# An antibody Fv against a DUF6894 family protein, swap by swap

The starting design was an antibody Fv set against a DUF6894 family protein from Methylorubrum populi. The target sequence, which may represent a single domain of that protein, was: MPRYFFDIHDGISVLDNHGRYLKDICEAKSDAMRIASIYATKPEMIGLSGGAIVINIRSADGSEVATVRLIFTIDDNPLQILP

The Fv's heavy and light variable domains began as: VH: QVQLQQSDAELVKPGASVKISCKASGYNFTNHLMHWVKQKPEQGLEWIGYINPADGNAKYNEKFKGKATLTADKSSSTAYMQLNSLTSEDSAVYFCKMSSVAYWGQGTTLTVSS VL: DIVMTQSQKFMSTSLGNRVSVTCKASQNLYFFLAWFQQKPGQSPKTLIYSASRRFSGVPDRFTGSGSGTDFTLTINNVQSEDLAEYFCQQYESTPLTFGGGTKLEIK

Backbone model:
């Protein structure tokens, strides 16, 4: 099974030195979305009006094969009065 | 406590080369990209590039390709930047920086004088 | 390359006041924007990243706001130690680029 590395970039990069053995790049992209969503739901991120998490997927030969960006906004809406 | 300790100021002649070091402590050196930045008093800050200390791959600002060479030594937790074919335009303060936005080194002043 | 513009080169204020430093980008940054403080003779220090997230150890009187192309650093209750130059930096794409800086004086 191919090995993929998941580097996290939210301004402070965290490089993956361990990697994961996965079936293919589609599975790697799915895992990257999972990792990004975990970071986006951390308490310090929820207090912001928005943010962005970047996962760079590297293959075993060091080549960058995909980038997953999770970008979110939190907008306050006016209070709505319902009938 | 994260610390980036840079080598001392350099005074060099035009045409020479110089190698600036940045020794990291207080974190796992191979877990974060090391960036390099040039600062001139009237021209502000310019990004030079970064090195991935785990695999040695570097990415450069096109403006500094051929001028700068970035390397890293995992065993000493030290990043290096070599500047070649120096001119007066290379006189500046140079910083290393952990990741895109994190901790900065104290700076190394380079003076290129004829 | 993404051009970062800080239209005010100098600003002057009094202790205890509120001051706002602005930064405009030539392209959508989403939230990939940081603010740095640099005192004379010192290296920069990170204040804000991800547009509004305070870096470790930064007092809560420093706040960042904005997204896309327009960003603001607000300093509430200005203290004497806030005398410095303030730079924005984008990290949406390489090359990373910086604003020209805004020098804050306290009078």
């Amino acid at each position: 099974m191919p090995r993929y590395f998941f580097d996290i970039h939210d301004g402070i990069s965290v490089l993956d030195n361990h990697g994961r053995y996965l079936k293919d790049i589609c599975e790697a992209k799915s895992d990257a979305m999972r990792i990004a969503s975990i970071y986006a739901t951390k308490p310090e991120m929820i207090g912001l009006s928005g943010g962005a998490i970047v996962i760079n997927i590297r293959s075993a030969d060091g080549s960058e094969v995909a980038t997953v960006r999770l970008i979110f906004t939190i907008d306050d809406n006016p209070l709505q009065i319902l009938p | 406590q994260v610390q980036l300790q840079q080598s001392d100021a350099e005074l060099v002649k035009p045409g020479a080369s110089v190698k600036i070091s940045c020794k990291a402590s207080g974190y796992n050196f191979t877990n974060h990209l090391m960036h390099w930045v040039k600062q001139k008093p009237e021209q502000g800050l310019e990004w030079i590039g970064y090195i991935n200390p785990a695999d040695g791959n570097a990415k450069y600002n096109e403006k500094f390709k051929g001028k700068a060479t970035l390397t890293a030594d995992k065993s000493s937790s030290t990043a290096y930047m070599q500047l070649n074919s120096l001119t007066s335009e290379d006189s500046a303060v140079y910083f290393c920086k952990m990741s895109s936005v994190a901790y900065w080194g104290q700076g190394t002043t380079l003076t290129v004088s004829s | 390359d993404i051009v970062m513009t800080q239209s005010q080169k100098f600003m002057s204020t009094s202790l205890g006041n509120r001051v706002s430093v602005t930064c405009k980008a030539s392209q959508n940054l989403y939230f990939f924007l940081a603010w740095f403080q640099q005192k004379p003779g010192q290296s920069p220090k990170t204040l804000i990243y991800s547009a509004s997230r305070r870096f470790s150890g930064v007092p809560d009187r420093f706040t960042g706001s904005g997204s896309g192309t327009d960003f603001t650093l607000t300093i509430n209750n200005v203290q004497s130690e806030d005398l410095a130059e303030y730079f924005c930096q984008q990290y949406e794409s390489t090359p990373l680029t910086f604003g020209g800086g805004t020098k804050l004086e306290i009078k």

Every structure and outcome here was computed, and none was confirmed by experiment. Binder residues carry the prefix H: or L: for the heavy or light chain, while target residues have none. Numbering runs sequentially along each chain rather than following an antibody scheme.

The heavy chain lay along the target from Gly11 to Asn17. In CDR-H3, H:Ser100 and H:Val101 made backbone hydrogen bonds with Gly11, and H:Ser99 bonded to Ser13. CDR-H1 continued along Ser13, Leu15 and Asn17. On the light chain, L:Tyr30, L:Phe31 and L:Phe32 covered a strand surface formed by Gly50, Gly51, Ala52, Val54, Ile71 and Thr73. L:Arg53 formed salt bridges with Asp10 and Glu44, and L:Glu92 paired with Arg69.

Each mutant was built on, and compared with, the best design so far, called the baseline.

## 1. L:Y30N

The swap L:Y30N gave a poorer predicted binder. This CDR-L1 tyrosine had rested against Ile71, and asparagine still reached it, though a small polar amide probably covers a branched hydrocarbon less well than a ring does. Farther away, H:His32 gained contact with Val14, but L:Arg53 lost its salt bridges and H:Leu33 its backbone bond to Ser13. The starting design remained the baseline.

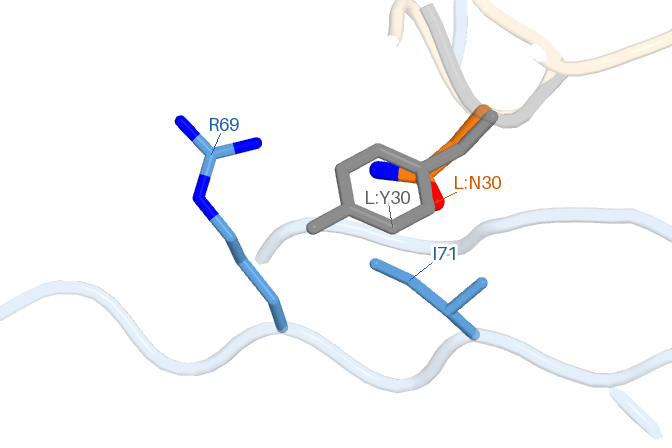
The L:Y30N site near Arg69 and Ile71, with the old side chain in gray, the new one in orange and target residues in blue. Here and below, any dashes link polar atoms that lie close in one sampled model; the text counts only contacts that most of the models share.

## 2. H:V101R + L:R53K

With H:V101R + L:R53K, the Fv was far less likely to bind, by the model. H:Val101 had sat against Gly11, while L:Arg53 in CDR-L2 had combined its salt bridges with packing against Glu44, Met45 and Leu48. The mutant could not be placed reliably. Arginine may be too large beside Gly11, and lysine keeps the charge without arginine's broad, flat hydrogen-bonding group. Either swap could have been responsible, and neither was kept.

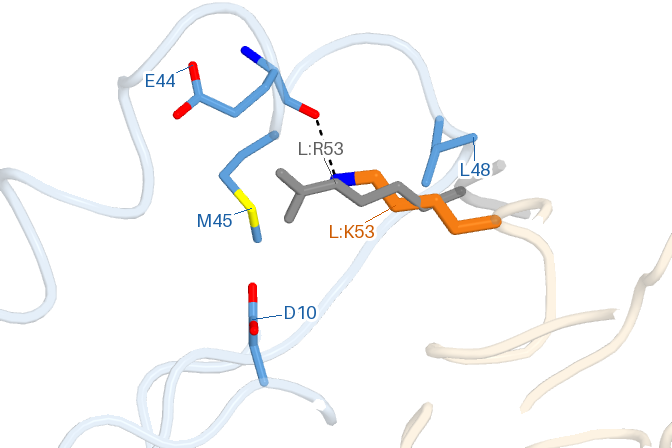
L:R53K with the target's Asp10, Glu44, Met45 and Leu48.

## 3. L:F32V

L:F32V made a much poorer predicted binder. The phenylalanine, in CDR-L1, had lain on Ala52 and Val54, and with valine the model found no convincing arrangement of the complex. Both side chains are hydrophobic, so the likely problem was reach and shape: a short, branched group cannot span the same surface as a ring. Phenylalanine stayed.

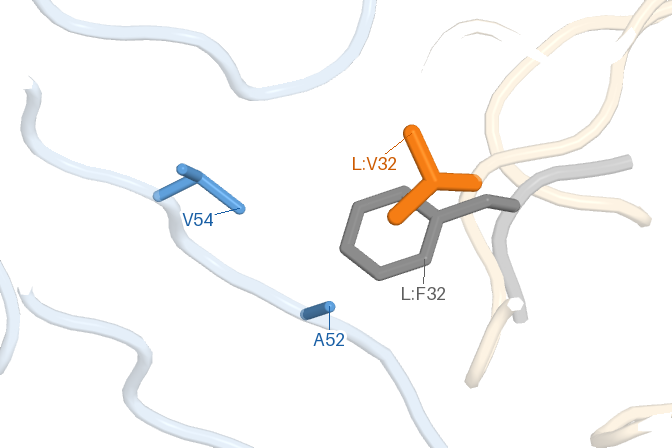
L:F32V beside Ala52 and Val54.

## 4. L:R53N

On its own, L:R53N left the Fv less likely to bind, by the model. Asparagine has neither the charge that paired with Asp10 and Glu44 nor the long stem that can lie against Met45 and Leu48. The mutant's placement was too uncertain to read new contacts from, but the result suggested that arginine suited this mixed acidic and nonpolar patch. The baseline was unchanged.

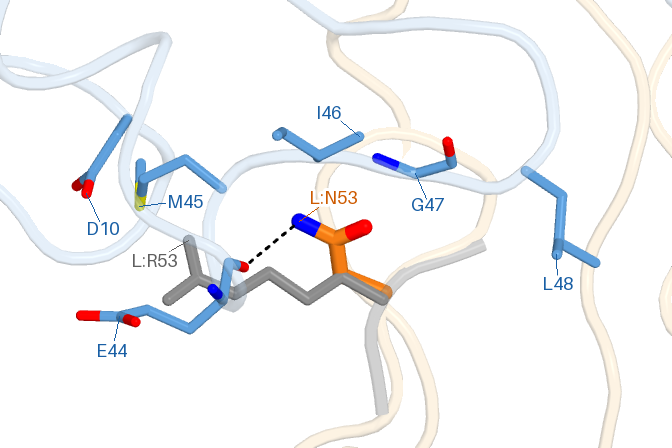
L:R53N with Asp10 and the target segment from Glu44 to Leu48.

## 5. H:H32Y + H:S100P

The pair H:H32Y + H:S100P produced a poorer predicted binder. In CDR-H1, H:His32 had hydrogen-bonded to the backbone of Ser13, whereas tyrosine only leaned on Ser13 and Val14. Proline, which has no backbone NH, gave up the bond that H:Ser100 had made with Gly11 and only grazed the target.

Neighboring bonds went too, from H:Val101 to Gly11 and from H:Ser99 and H:Leu33 to Ser13. The light chain gained contacts with Asp10, Glu44 and Ala52, apparently too little to compensate. Disrupted hydrogen bonding along this stretch was a plausible cause, though the blame could not be divided. Both swaps were dropped.

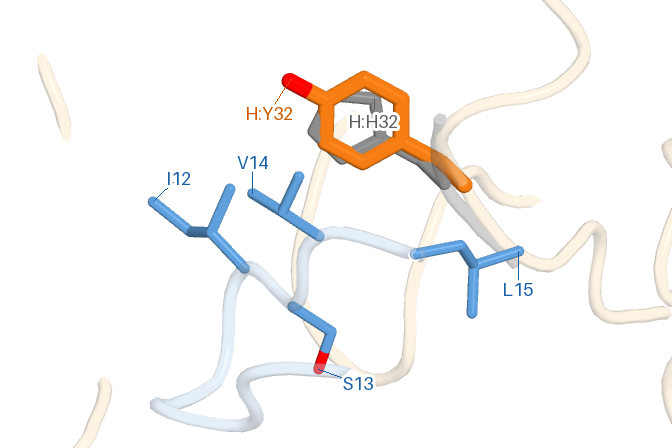
H:H32Y alongside Ile12, Ser13, Val14 and Leu15.

## 6. L:F31W + L:F55K

By the model, L:F31W + L:F55K was far less likely to bind. L:Phe31 had covered Gly50, Gly51, Ile71 and Thr73, while L:Phe55 in CDR-L2 had just brushed Ile12. No dependable binding mode emerged. Glycines expose flat backbone that suits a ring, but tryptophan may have been too wide, or lysine may have put a charge too near Ile12. Both phenylalanines were retained.

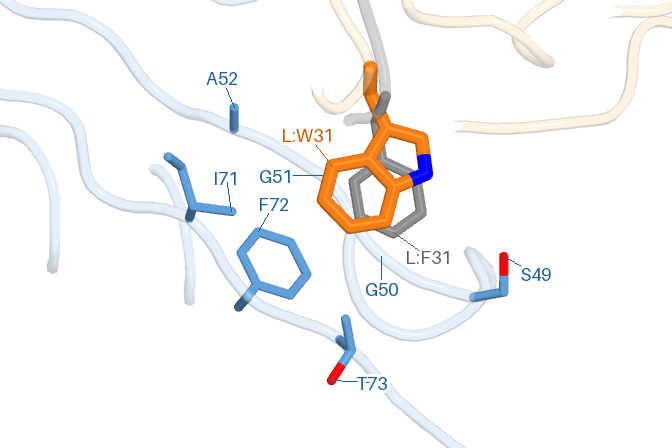
L:F31W with target residues Ser49 to Ala52 and Ile71 to Thr73.

## 7. H:S99L + H:V101Q

The CDR-H3 mutant H:S99L + H:V101Q was a far poorer predicted binder. H:Ser99 had packed against Ile12 and Ser13 and bonded to both the backbone and side chain of Ser13, while H:Val101 had met Gly11. Leucine's side chain cannot hydrogen-bond, and both replacements add bulk where the backbones came close. Either effect might explain why the model could not settle on a complex. The pair was discarded.

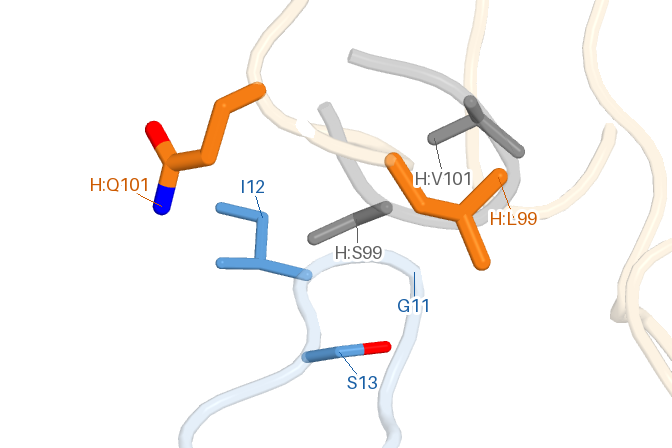
H:S99L + H:V101Q next to Gly11, Ile12 and Ser13.

## 8. H:S99D

The single swap H:S99D yielded a far better predicted binder. Aspartate kept serine's packing against Ile12 and Ser13 and its hydrogen bonds to Ser13, while H:Leu33 lost its backbone bond there. The contacts alone therefore did not explain the gain. One possibility is that a compact carboxylate accepts hydrogen bonds from a backbone NH and a serine hydroxyl more strongly than a neutral side chain does. This mutant became the baseline.

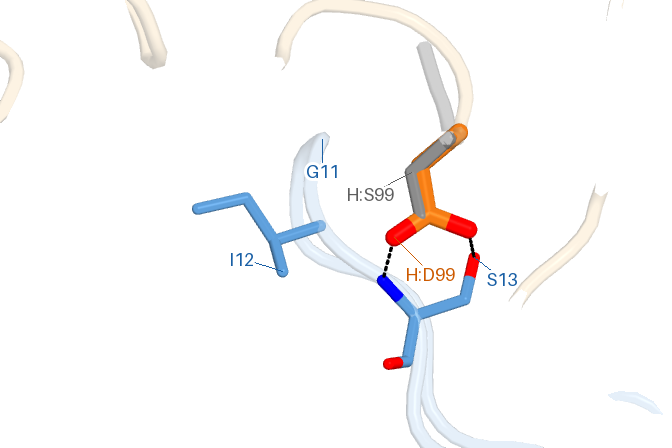
H:S99D with Gly11, Ile12 and Ser13.

## 9. H:D55T + H:V101A

Adding H:D55T + H:V101A made the Fv more likely to bind, by the model. In the baseline, H:Asp55 of CDR-H2 had formed a salt bridge with Arg58, which threonine scarcely reached. Alanine preserved valine's backbone bond and packing at Gly11, and the framework residue L:Tyr49 gained contact with Asp10.

A smaller side chain may have let CDR-H3 sit more comfortably, which would fit the failures of mutants carrying arginine or glutamine there. No mutant isolated either swap, however, and they were carried forward together.

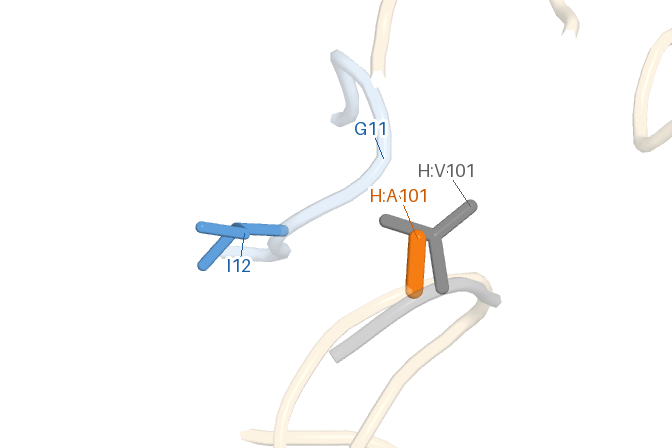
H:V101A beside Gly11 and Ile12.

## 10. H:D99R

H:D99R turned the baseline into a much poorer predicted binder. Aspartate had fitted against Ile12 and bonded to Ser13, but with arginine the docking became unreliable. The swap reversed the charge, added length and replaced a hydrogen-bond acceptor with a donor. Taken with the serine and leucine variants, this suggested a site suited to a short acceptor. H:Asp99 stayed.

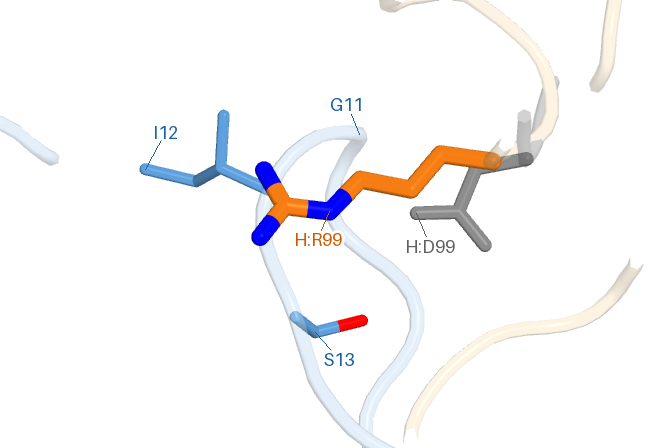
H:D99R near Gly11, Ile12 and Ser13.

## 11. L:F32E + L:Y91W

The mutant L:F32E + L:Y91W was much less likely to bind, by the model. L:Phe32 had covered Ala52 and Val54, and L:Tyr91 in CDR-L3 had lain against Asp10 and Gly11. The new contacts could not be established. Glutamate on a nonpolar patch would be costly to strip of water, and tryptophan may have crowded the Asp10 loop. The earlier valine result made the loss of L:Phe32 a suspect without clearing the other swap. Neither was adopted.

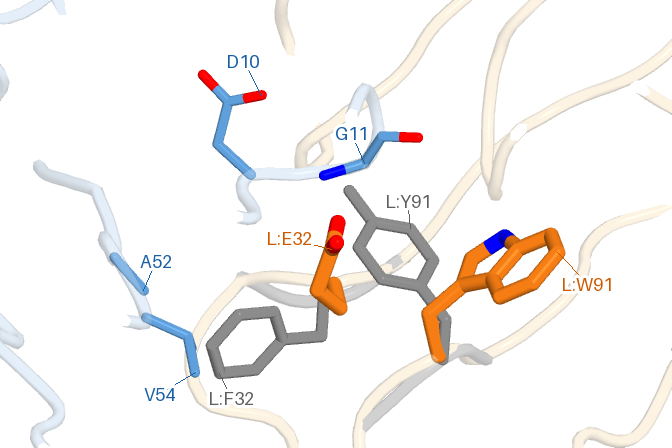
L:F32E + L:Y91W laid onto the earlier design's pose, with Asp10, Gly11, Ala52 and Val54.

## 12. H:A54G + L:T94D

Together, H:A54G + L:T94D gave a better predicted binder. H:Ala54 in CDR-H2 had been at the fringe of Asn17, as was its replacement, and neither threonine nor aspartate at L:94 in CDR-L3 touched the target consistently. The visible change was elsewhere, in a new salt bridge from H:Lys59 to Glu64. Glycine's flexibility or the added charge may have shifted the loops, but the swapped residues' own contacts offered no explanation. Both swaps joined the baseline.

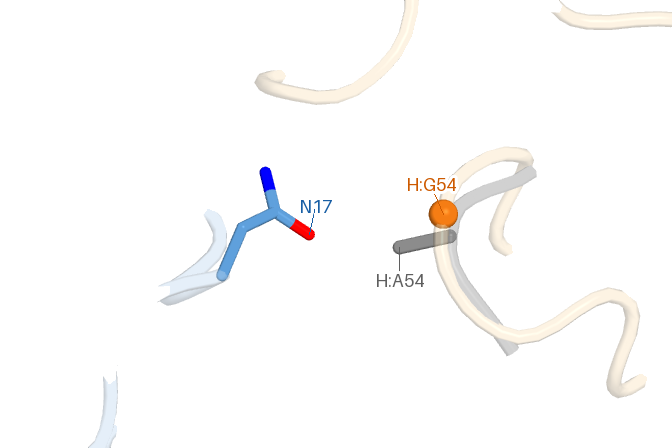
H:A54G near Asn17.

## 13. H:K59L

After H:K59L, the Fv was about as likely to bind as before, by the model. Leucine at this CDR-H2 position lost the salt bridge with Glu64 and made no lasting contact in its place. The bridge thus seemed to contribute little, as is common for ion pairs exposed to water, and probably did not explain the previous gain. Lysine was kept.

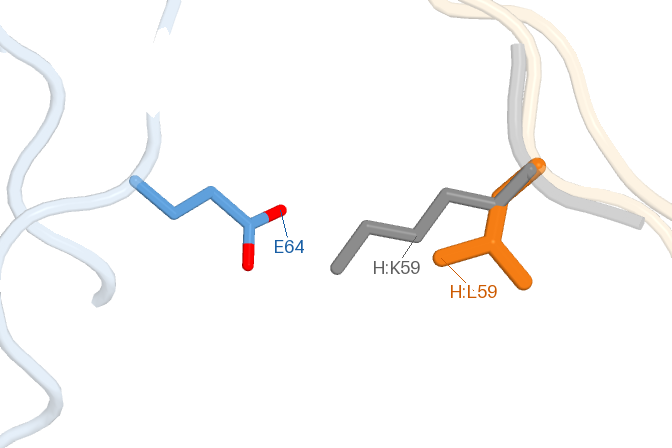
H:K59L and the target's Glu64.

## 14. H:L33T

H:L33T was neither a better nor a poorer predicted binder. Leucine in CDR-H1 had packed against Leu15, and threonine did the same. Its methyl group may have supplied enough nonpolar surface, suggesting that this contact did not need a large hydrophobic residue. The baseline retained leucine.

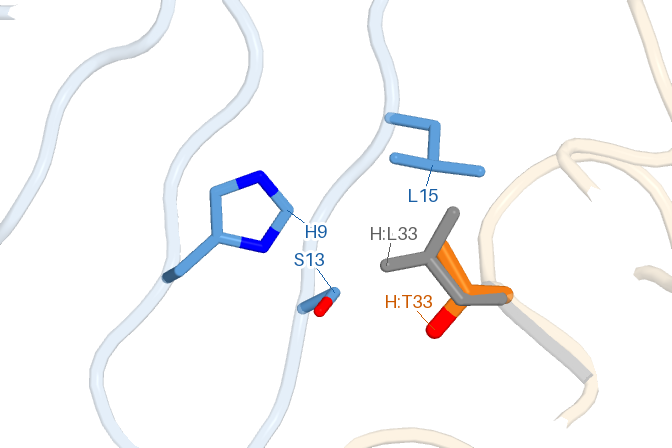
H:L33T with His9, Ser13 and Leu15.

## 15. L:F31Q + L:Y91D

Combining L:F31Q + L:Y91D resulted in a far poorer predicted binder. L:Phe31 had covered the patch around Gly50 and Ile71, and L:Tyr91 had packed against Asp10 and Gly11 while bonding to the backbone of Asp10.

In the mutant, the Fv shifted. Glutamine met the target's Asp31 and Arg34, aspartate bonded to His18, and contacts from H:Ser100 to Gly11 and L:Arg53 to Met45 disappeared. Losing both rings, and bringing a negative charge toward Asp10, may have undermined the original fit. The swaps were rejected.

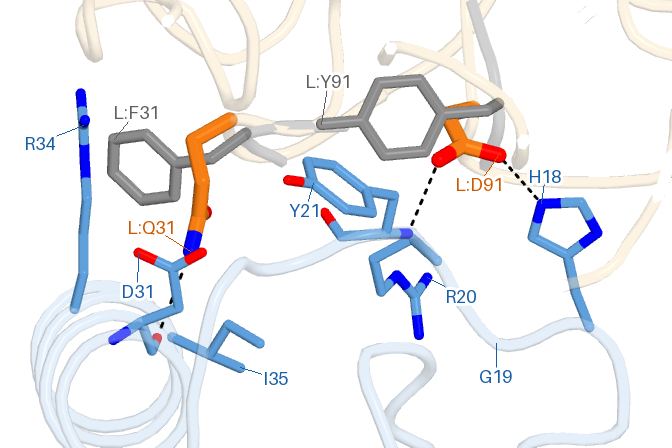
L:F31Q + L:Y91D with the old binder laid onto the new pose, showing target residues including His18, Asp31 and Arg34.

## 16. L:F31N + L:F32H

With L:F31N + L:F32H, the model rated the Fv less likely to bind. Asparagine kept contact with Gly51 but let go of Gly50, Ile71 and Thr73, and histidine held Ala52 but lost Val54. Both bonded to the backbone of Ala52.

L:Tyr30 gained contact with Gly51 and Ala52, and L:Ser50 bonded to Asp10, while L:Tyr49 and L:Tyr91 lost interactions with Asp10 and L:Arg53 left Met45. The new hydrogen bonds apparently did not repay the lost nonpolar coverage, and the baseline stood.

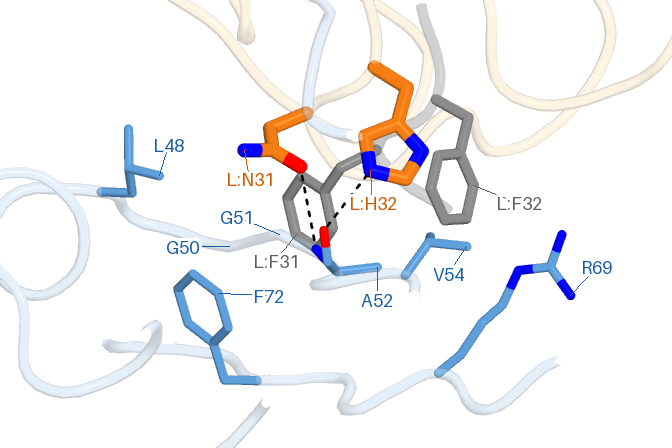
L:F31N + L:F32H among target residues including Gly50, Gly51, Ala52 and Val54.

## The resulting design

The best design was mutant 12, which carried H:A54G + H:D55T + H:S99D + H:V101A + L:T94D. It was a far better predicted binder than the start, with a confidently modelled interface. Its sequences were: VH: QVQLQQSDAELVKPGASVKISCKASGYNFTNHLMHWVKQKPEQGLEWIGYINPGTGNAKYNEKFKGKATLTADKSSSTAYMQLNSLTSEDSAVYFCKMDSAAYWGQGTTLTVSS VL: DIVMTQSQKFMSTSLGNRVSVTCKASQNLYFFLAWFQQKPGQSPKTLIYSASRRFSGVPDRFTGSGSGTDFTLTINNVQSEDLAEYFCQQYESDPLTFGGGTKLEIK

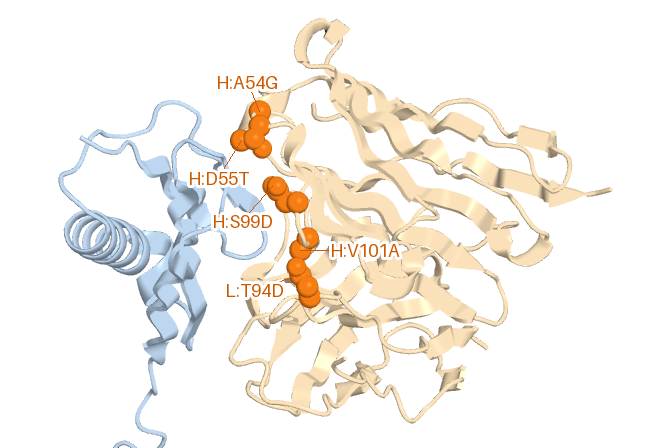
The whole final complex, with the target in pale blue, the binder in pale orange and side chains that differ from the start as orange spheres.

## What this target wants

The predictions favored close hydrogen bonding along Gly11 to Asn17, with a short acceptor at H:99 facing Ser13. Aspartate there gave the clearest gain. The best design also kept H:Ser100 and a small H:Ala101 bonded to the Gly11 backbone. Bulky residues at H:99 or H:101 and proline at H:100 appeared only in poorer predicted binders, though mostly alongside another swap.

On the light chain, the model preferred the original aromatic cover: L:Tyr30 on Ile71, L:Phe31 over Gly50 and Gly51, L:Phe32 on Ala52 and Val54, and L:Tyr91 beside Asp10 and Gly11. It also favored the long, charged L:Arg53 near Asp10, Met45 and Leu48. Mutants that shrank these rings, made them polar or enlarged them to tryptophan all fared worse, with single-swap evidence only at L:30 and L:32.

H:33 and H:59 tolerated the changes tried, and the salt bridges to Arg58 and Glu64 appeared dispensable. The predictions favored leaving the aromatic core intact and keeping CDR-H3 compact.